A binder at this site must accommodate two kinds of chemistry side by side: a patch of aromatic and aliphatic residues, largely on loops, and a helix rich in arginine and lysine. The target is a DUF1499 domain-containing protein from Balneolaceae, and the binder is a helical minibinder of 78 residues. All structures are predicted, and the changes in binding are computed from them rather than measured.

Target sequence: MKNSFITIILFSIFAGACANQSHSPEMSDLTNPLPPCPSTPNCVRTAASFGEVDSMKVFEAIQHALQSMKAEEITVADSTLDIHAVFRIPVFGWRDDVNVSIQQIDNVTVAFFRSASREGTWDIWANSIRVRKLIRRTNNFLLQ

Starting binder sequence: DEEASKLAAEIIEALRNIYDQADAIEKLKEILAEVGDAEAVLKELVENNPDVKAVYGFDDDDKDDKEDLLKRFIGLLQ

Co-folded model of the target and the binder:
Amino acid sequence: MKNSFITIILFSIFAGACANQSHSPEMSDLTNPLPPCPSTPNCVRTAASFGEVDSMKVFEAIQHALQSMKAEEITVADSTLDIHAVFRIPVFGWRDDVNVSIQQIDNVTVAFFRSASREGTWDIWANSIRVRKLIRRTNNFLLQ
Amino acid sequence: DEEASKLAAEIIEALRNIYDQADAIEKLKEILAEVGDAEAVLKELVENNPDVKAVYGFDDDDKDDKEDLLKRFIGLLQ
Repeated sequence: MKNSFITIILFSIFAGACANQSHSPEMSDLTNPLPPCPSTPNCVRTAASFGEVDSMKVFEAIQHALQSMKAEEITVADSTLDIHAVFRIPVFGWRDDVNVSIQQIDNVTVAFFRSASREGTWDIWANSIRVRKLIRRTNNFLLQ
Repeated sequence: DEEASKLAAEIIEALRNIYDQADAIEKLKEILAEVGDAEAVLKELVENNPDVKAVYGFDDDDKDDKEDLLKRFIGLLQ
């Protein structure tokens, strides 16, 4: 087996700090379909499991959560369960892109999230806090 | 507290004009080094500053997210 772990360490996906999502081996092996983040802190890329909740219900709940967060735009692709939202940050003039892709893997619905600023390098944790809030509100909508 | 609110506004104005993370953190530390209770200023910033509310879209249901943000700011002081 080639020693590709130097490359993997540079991607930081399998080190404890970057293998950073659900820590079951199955979650760490999931291929996130969203583009990787650059090295700047203004990009977050992660995943969340919604268990055996129907993928269409998760798709709809994420849309409701984004609406409740007052996304400037929300565009969906029903056939692929993909969502794109834009957030305008009035104080700083940034626009951030949120991309969500939903898959059902082994009877589990998994949503992949990417939230990234279009410009700059530091977002004062805006993208990270946004993804946490999005996941929390999605769960709240699923409980209704 | 009026002084904490004034310093919170000063922090936001400084952050508005700085795109580099290291420069922004340095400026934040400079502002907070002159106050007796930096954590109180950061709490005022996170909980009550209207620009922070706009940046993160906080409402009454986002108490945990405000606490997370406050912890992150406090972490910069260490």

Each variant is built on, and compared with, the best design so far, called the baseline. Substitutions are always in the binder.

The sequence containing Arg72→Val is predicted to bind the target more loosely. In binder helix 5, Arg72 lies against target Trp125 and hydrogen-bonds to target Ser128. Valine keeps the tryptophan contact, loses the hydrogen bond and meets target Phe11 and Phe14 in a shifted pose. Binder Ile12 gains contacts with target Phe92 and Trp94, but binder Val55 leaves target Ile89 and Val91. The new contacts apparently fail to repay those given up.

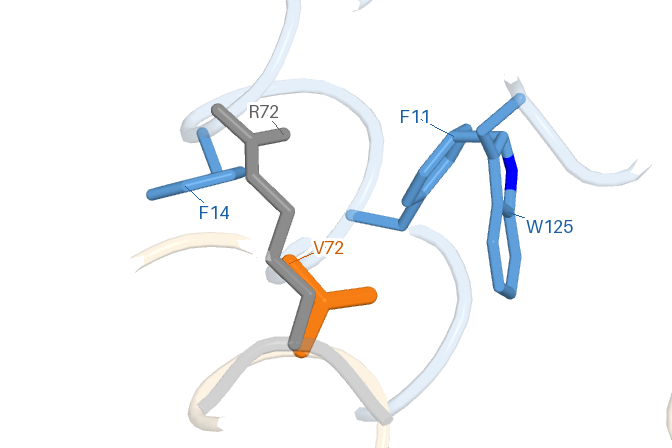
Arg72→Val with the old binder overlaid on the new pose, showing the old side chain in gray, the new one in orange, and target Phe11, Phe14 and Trp125 in blue. These views use one predicted model apiece and draw its polar contacts as dashes; the text goes by what most predictions agree on, which may be fewer bonds.

Against the target, the Asp65→Gln + Leu76→Tyr form performs worse than the baseline in the model. Both positions are in helix 5. Gln65 stays against target Lys133 and reaches target Ile129, but a neutral amide cannot keep the aspartate's salt bridge to target Arg136. Tyr76 rests on target Trp125, as leucine does. Elsewhere, hydrogen bonds from the binder backbone to target Lys133 and Arg136 disappear. The lost charge is a plausible cause, although the two substitutions are not separated.

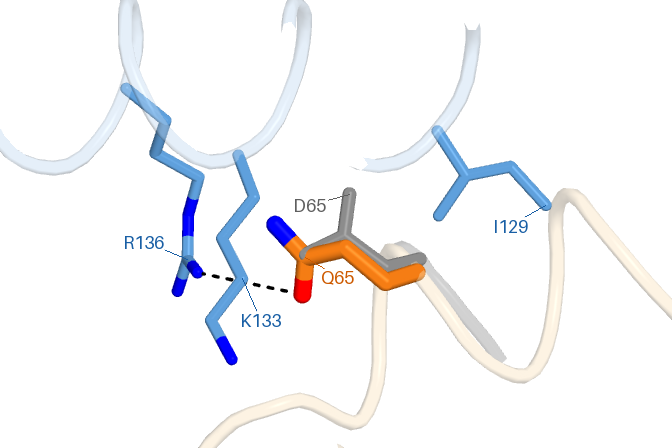
Asp65→Gln beside target Ile129, Lys133 and Arg136.

The effect of Arg72→Val + Leu76→Ile is to reduce predicted binding sharply. The pose again moves, placing Val72 against target Leu10, Ile13 and Phe14 as well as Trp125, without the hydrogen bond to target Ser128. Ile76 only grazes target Leu10 and Trp125, whereas leucine sits against the tryptophan. Since Arg72→Val alone costs less, the isoleucine probably adds to the penalty, perhaps because branching near the backbone makes a poorer fit to the ring.

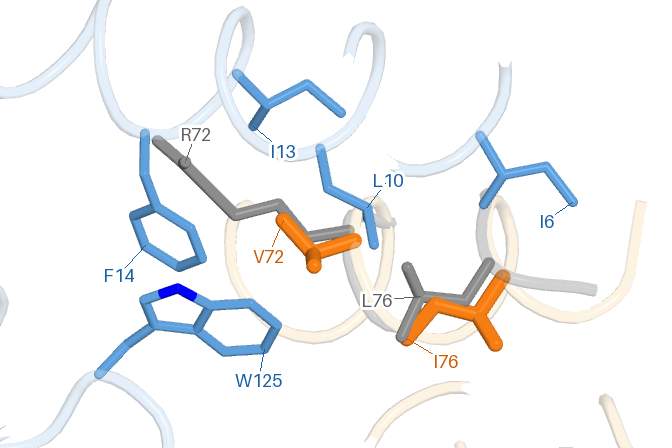
Arg72→Val + Leu76→Ile with target Ile6, Leu10, Ile13, Phe14 and Trp125, the old binder overlaid on the new pose.

In the case of Val55→Asp + Phe58→Tyr, computed binding becomes much worse. Val55, in helix 4, nestles among target Ile89, Val91 and Phe92. Aspartate touches target Pro90 and hydrogen-bonds to the backbone of Val91, but loses Phe92 and brings a carboxylate into nonpolar surroundings, where shedding water is likely to be costly. In the following binder loop, Phe58 brushes target Ile129 and Lys133, and tyrosine brushes only the lysine. Chemistry points to position 55, but neither substitution is tested alone.

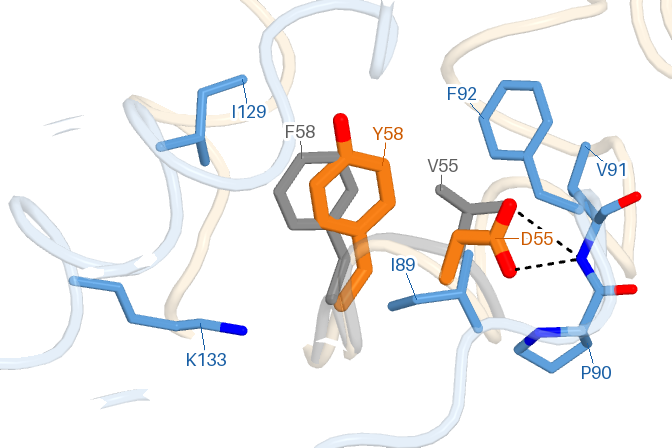
Val55→Asp + Phe58→Tyr with target Ile89, Pro90, Val91, Phe92, Ile129 and Lys133.

Following Asp64→Glu, the target is expected to be bound better than by the baseline. Asp64, in helix 5, has no persistent contact with the target, whereas glutamate forms a salt bridge with target Arg132. The charge is unchanged, so the gain probably comes from the extra methylene, which brings the carboxylate within reach of the arginine. Glu64 is carried forward in the baseline.

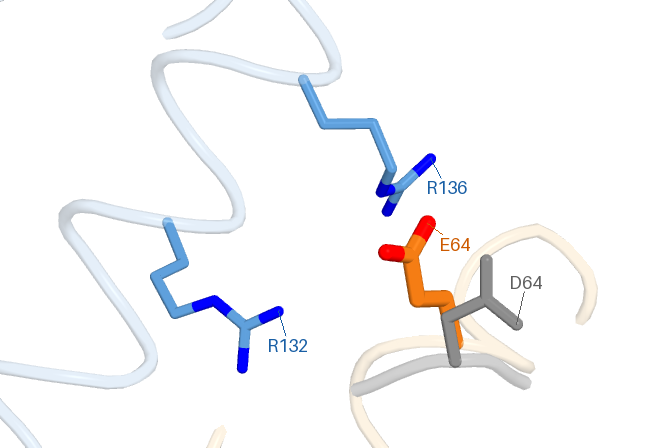
Asp64→Glu beside target Arg132 and Arg136.

The sequence containing Tyr56→Met is predicted to bind far more loosely. Tyr56, in helix 4, lies against target Ala126 and Ile129 and hydrogen-bonds to the backbone of target Ile124, while its own backbone bonds to target Lys133. The methionine variant cannot be placed reliably on the target, so its contacts are unknown. A flexible thioether presumably cannot replace a rigid ring that both fills space and positions a hydroxyl.

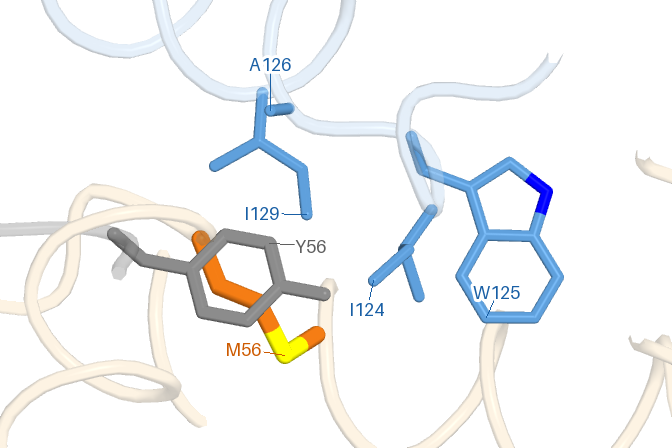
Tyr56→Met overlaid on the earlier design's pose, with target Ile124, Trp125, Ala126 and Ile129.

Against the target, the Tyr56→Thr + Asp65→Glu form is computed to perform far worse than the baseline. Threonine loses the tyrosine's packing and hydrogen bonds, retaining only a glancing contact with target Lys133. Glu65 preserves the aspartate's salt bridge to target Arg136 and its contact with Lys133, and adds target Ile129. Because position 65 keeps its partners, the small side chain at 56 is the likelier cause, though the pair does not prove it.

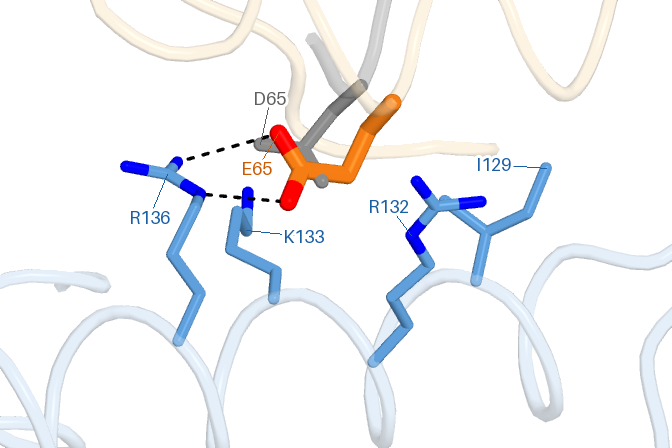
Asp65→Glu with target Ile129, Arg132, Lys133 and Arg136.

What Asp62→Asn does is greatly reduce predicted binding. From the loop before helix 5, Asp62 forms salt bridges with target Lys133, Arg136 and Arg137. With asparagine, the model finds no dependable arrangement of the complex. The two side chains are almost the same size, which suggests that the negative charge is what this basic cluster requires.

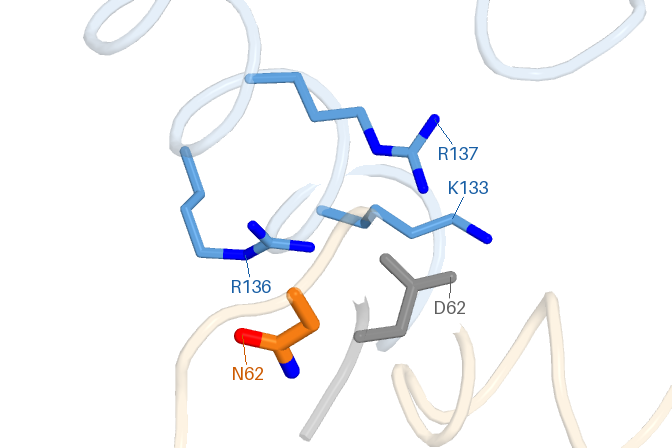
Asp62→Asn overlaid on the earlier design's pose, with target Lys133, Arg136 and Arg137.

With Tyr56→Leu, modelled binding to the target gets much worse. No trustworthy pose emerges, so nothing can be said of the new contacts. Leucine is hydrophobic, but it has neither the flat ring that meets target Ala126 and Ile129 nor the hydroxyl that reaches the backbone of target Ile124. Together with the methionine result, this implies that nonpolar bulk is insufficient here, without distinguishing the ring's contribution from the hydroxyl's.

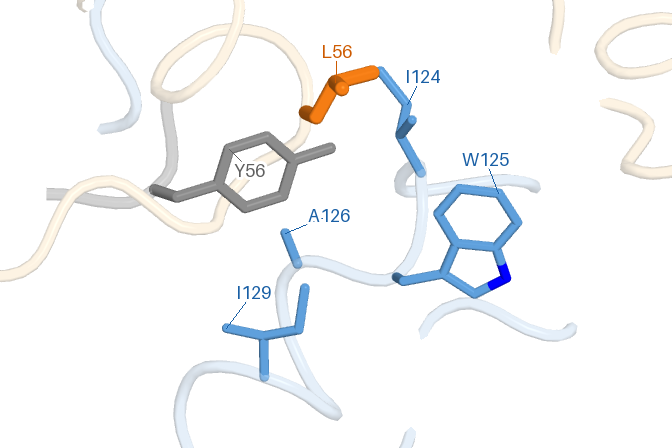
Tyr56→Leu overlaid on the earlier design's pose, with target Ile124, Trp125, Ala126 and Ile129.

Following Arg16→Phe + Ile25→Trp, the target is predicted to be bound less well than by the baseline. Arg16, in helix 1, touches target Phe92 and hydrogen-bonds to the backbone of target Val91. Phenylalanine keeps Phe92 and adds target Ile124, but its side chain cannot donate that bond. In helix 2, Ile25 rests on target Trp122, while the much larger tryptophan finds no stable partner. Either loss could account for the decline.

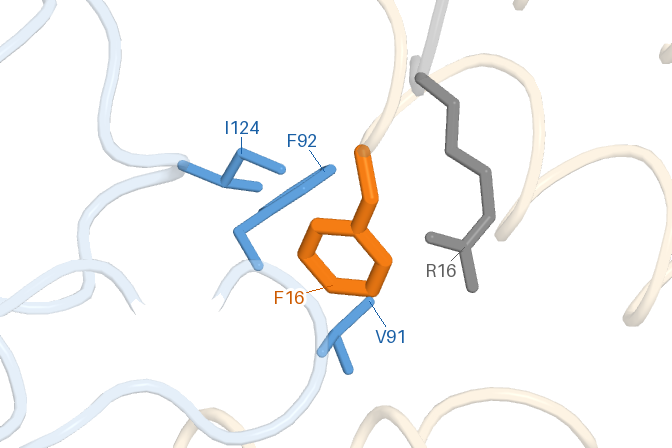
Arg16→Phe with target Val91, Phe92 and Ile124, the old binder overlaid on the new pose.

The sequence containing Leu69→Phe + Phe73→Leu binds much more loosely in the model. The pair moves an aromatic ring one turn along helix 5. Phe69 adds target Ile124 to the leucine's contacts with target Trp125 and Ile129, while Leu73 keeps Trp125 and gives up Ile124. Farther away, binder Leu15 also leaves target Ile124, and binder Asp62 loses its salt bridge to target Arg137. Composition is unchanged, so the placement of bulk appears to matter.

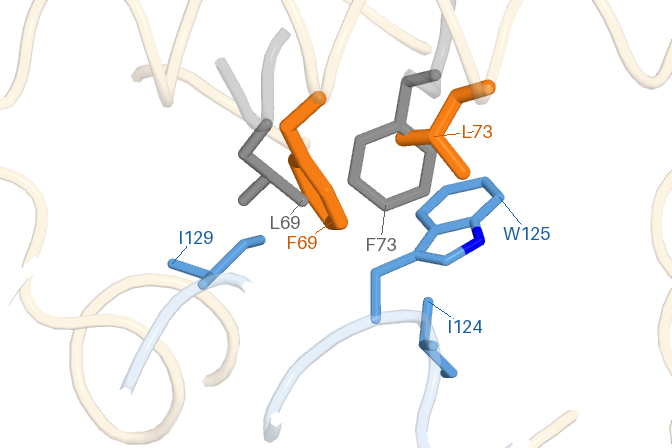
Leu69→Phe + Phe73→Leu with target Ile124, Trp125 and Ile129.

Against the target, the Ala54→Ile + Leu69→Phe form is predicted to perform far below the baseline. In helix 4, position 54 trades target Pro90 for Ile89, and Phe69 again adds target Ile124. Despite some new contacts elsewhere, binder Arg16 and Val55 lose their respective hydrogen bond and packing with target Val91, and the binder Tyr56 backbone releases target Lys133. Both Phe69 variants fare badly, hinting that the ring disturbs the fit, but each carries another substitution.

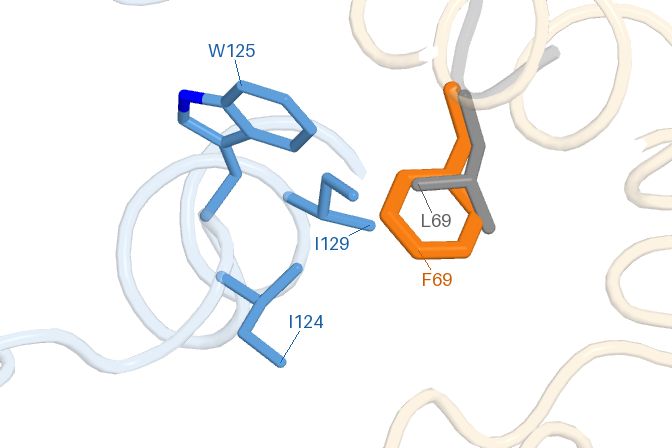
Leu69→Phe with target Ile124, Trp125 and Ile129, the old binder overlaid on the new pose.

The effect of Ile25→Phe is a large reduction in computed binding. Both side chains lie against target Trp122, so the contacts do not explain the result. Considered alongside the earlier tryptophan variant, it may mean that this helix 2 position accommodates an aromatic ring poorly.

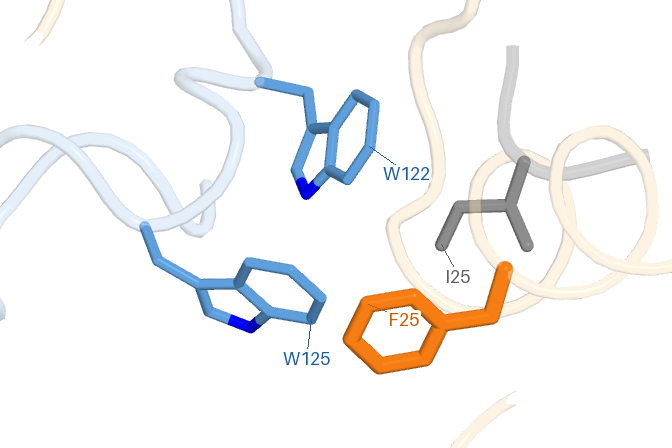
Ile25→Phe beside target Trp122 and Trp125.

In the case of Arg16→Asp + Phe58→Ile, predicted binding becomes far weaker. The short aspartate loses the arginine's hydrogen bond to the target Val91 backbone and scarcely reaches target Phe92. Binder Phe58, which in the current baseline rests on target Ile129, gives way to an isoleucine that merely skims target Lys133. The binder Tyr56 backbone also loses its bond to that lysine. Both substitutions remove contacts, and their shares of the penalty are unresolved.

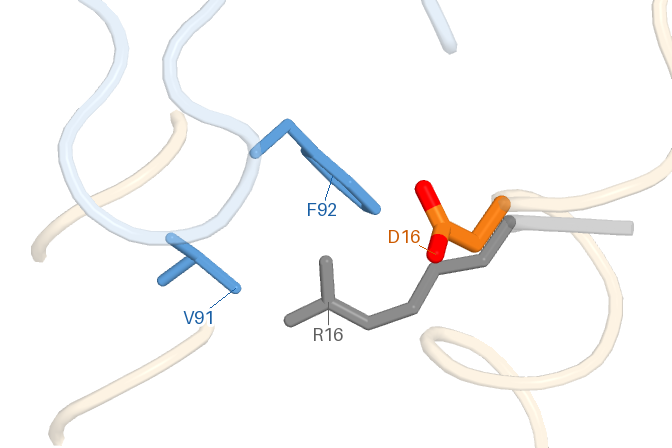
Arg16→Asp beside target Val91 and Phe92.

Following Asp68→Phe, the target is expected to be bound more tightly than by the baseline. In helix 5, Asp68 forms a salt bridge with target Arg132, whereas phenylalanine lies across target Ser128, Ile129 and Arg132. Binder Asp65 picks up a bridge to that arginine, so the ring plausibly adds buried surface while the charge stays paired. Binder Arg72 loses its hydrogen bond to target Ser128 but also escapes the like charge of target Arg132, and binder Leu69 leaves target Trp125. Phe68 joins Glu64 in the baseline.

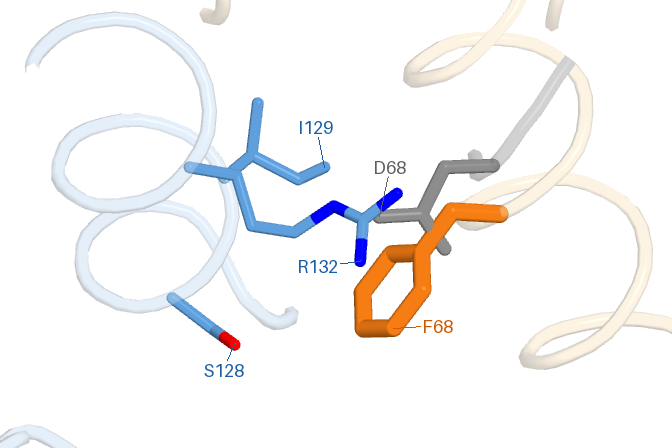
Asp68→Phe with target Ser128, Ile129 and Arg132.

The sequence containing Ala24→Pro + Arg72→Lys is predicted to bind the target more tightly. Both positions keep their partners, with Pro24 in helix 2 against target Trp122 and Lys72 against target Trp125. Around them, binder Leu15 gains contact with target Trp122 as binder Gln21 loses it, and binder Tyr19 settles against target Phe92 and Trp94. Proline may stiffen the backbone near the Tyr19 loop, and lysine retains the reach and charge that valine lacks, but neither can be credited separately. Both are carried forward.

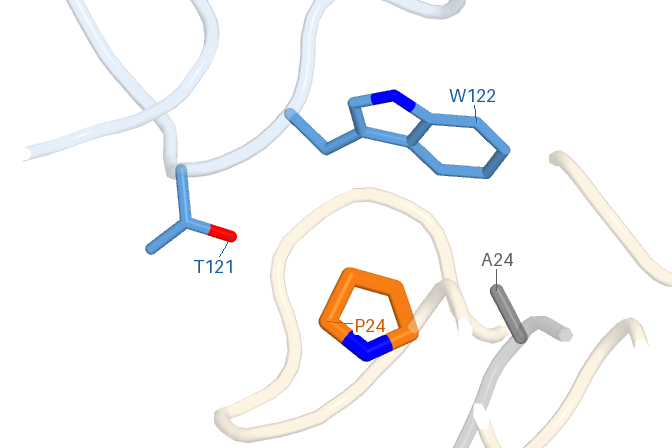
Ala24→Pro beside target Thr121 and Trp122.

The best design overall carries Ala24→Pro + Asp64→Glu + Asp68→Phe + Arg72→Lys. Its predicted binding is far better than that of the starting design, and its interface is modelled with confidence.

Final binder sequence: DEEASKLAAEIIEALRNIYDQADPIEKLKEILAEVGDAEAVLKELVENNPDVKAVYGFDDDDKEDKEFLLKKFIGLLQ

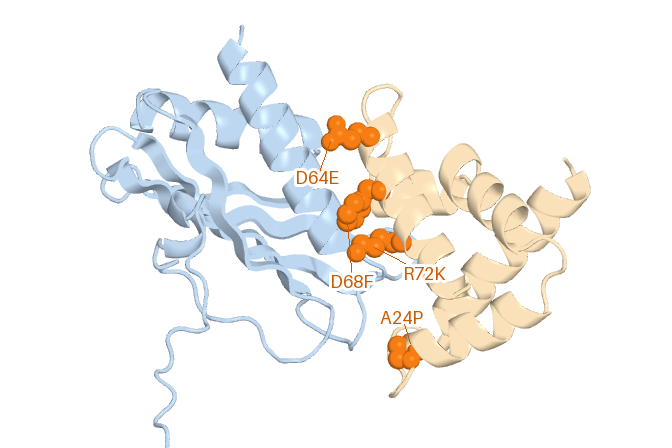
The whole final complex, with the target in pale blue, the binder in pale orange and the side chains that differ from the start as orange spheres.

The predictions favor a binder that faces the target's basic helix with carboxylates. Binder Asp62 engages target Lys133, Arg136 and Arg137, supported by binder Asp59 and Asp65. Glutamate is preferred to aspartate at position 64, although its salt bridge is not among the final design's contacts. An acid is not needed at every nearby position: with target Arg132 paired by a neighbor, phenylalanine serves better at 68.

Across the nonpolar surface, the predictions favor tyrosine at binder position 56, combining packing with a hydrogen bond to the target Ile124 backbone. They also favor keeping binder Val55 and Arg16 at target Val91 and Phe92, compact nonpolar residues at 24 and 25 against target Trp122, and binder Leu69, Phe73, Leu76 and a long basic residue at 72 around target Trp125. Single substitutions argue against neutralizing position 62, an aliphatic replacement at 56, phenylalanine at 25 and valine at 72. Paired substitutions add more tentative warnings against acids at 16 or 55, loss of charge at 65, extra bulk at 69 and isoleucine at 76.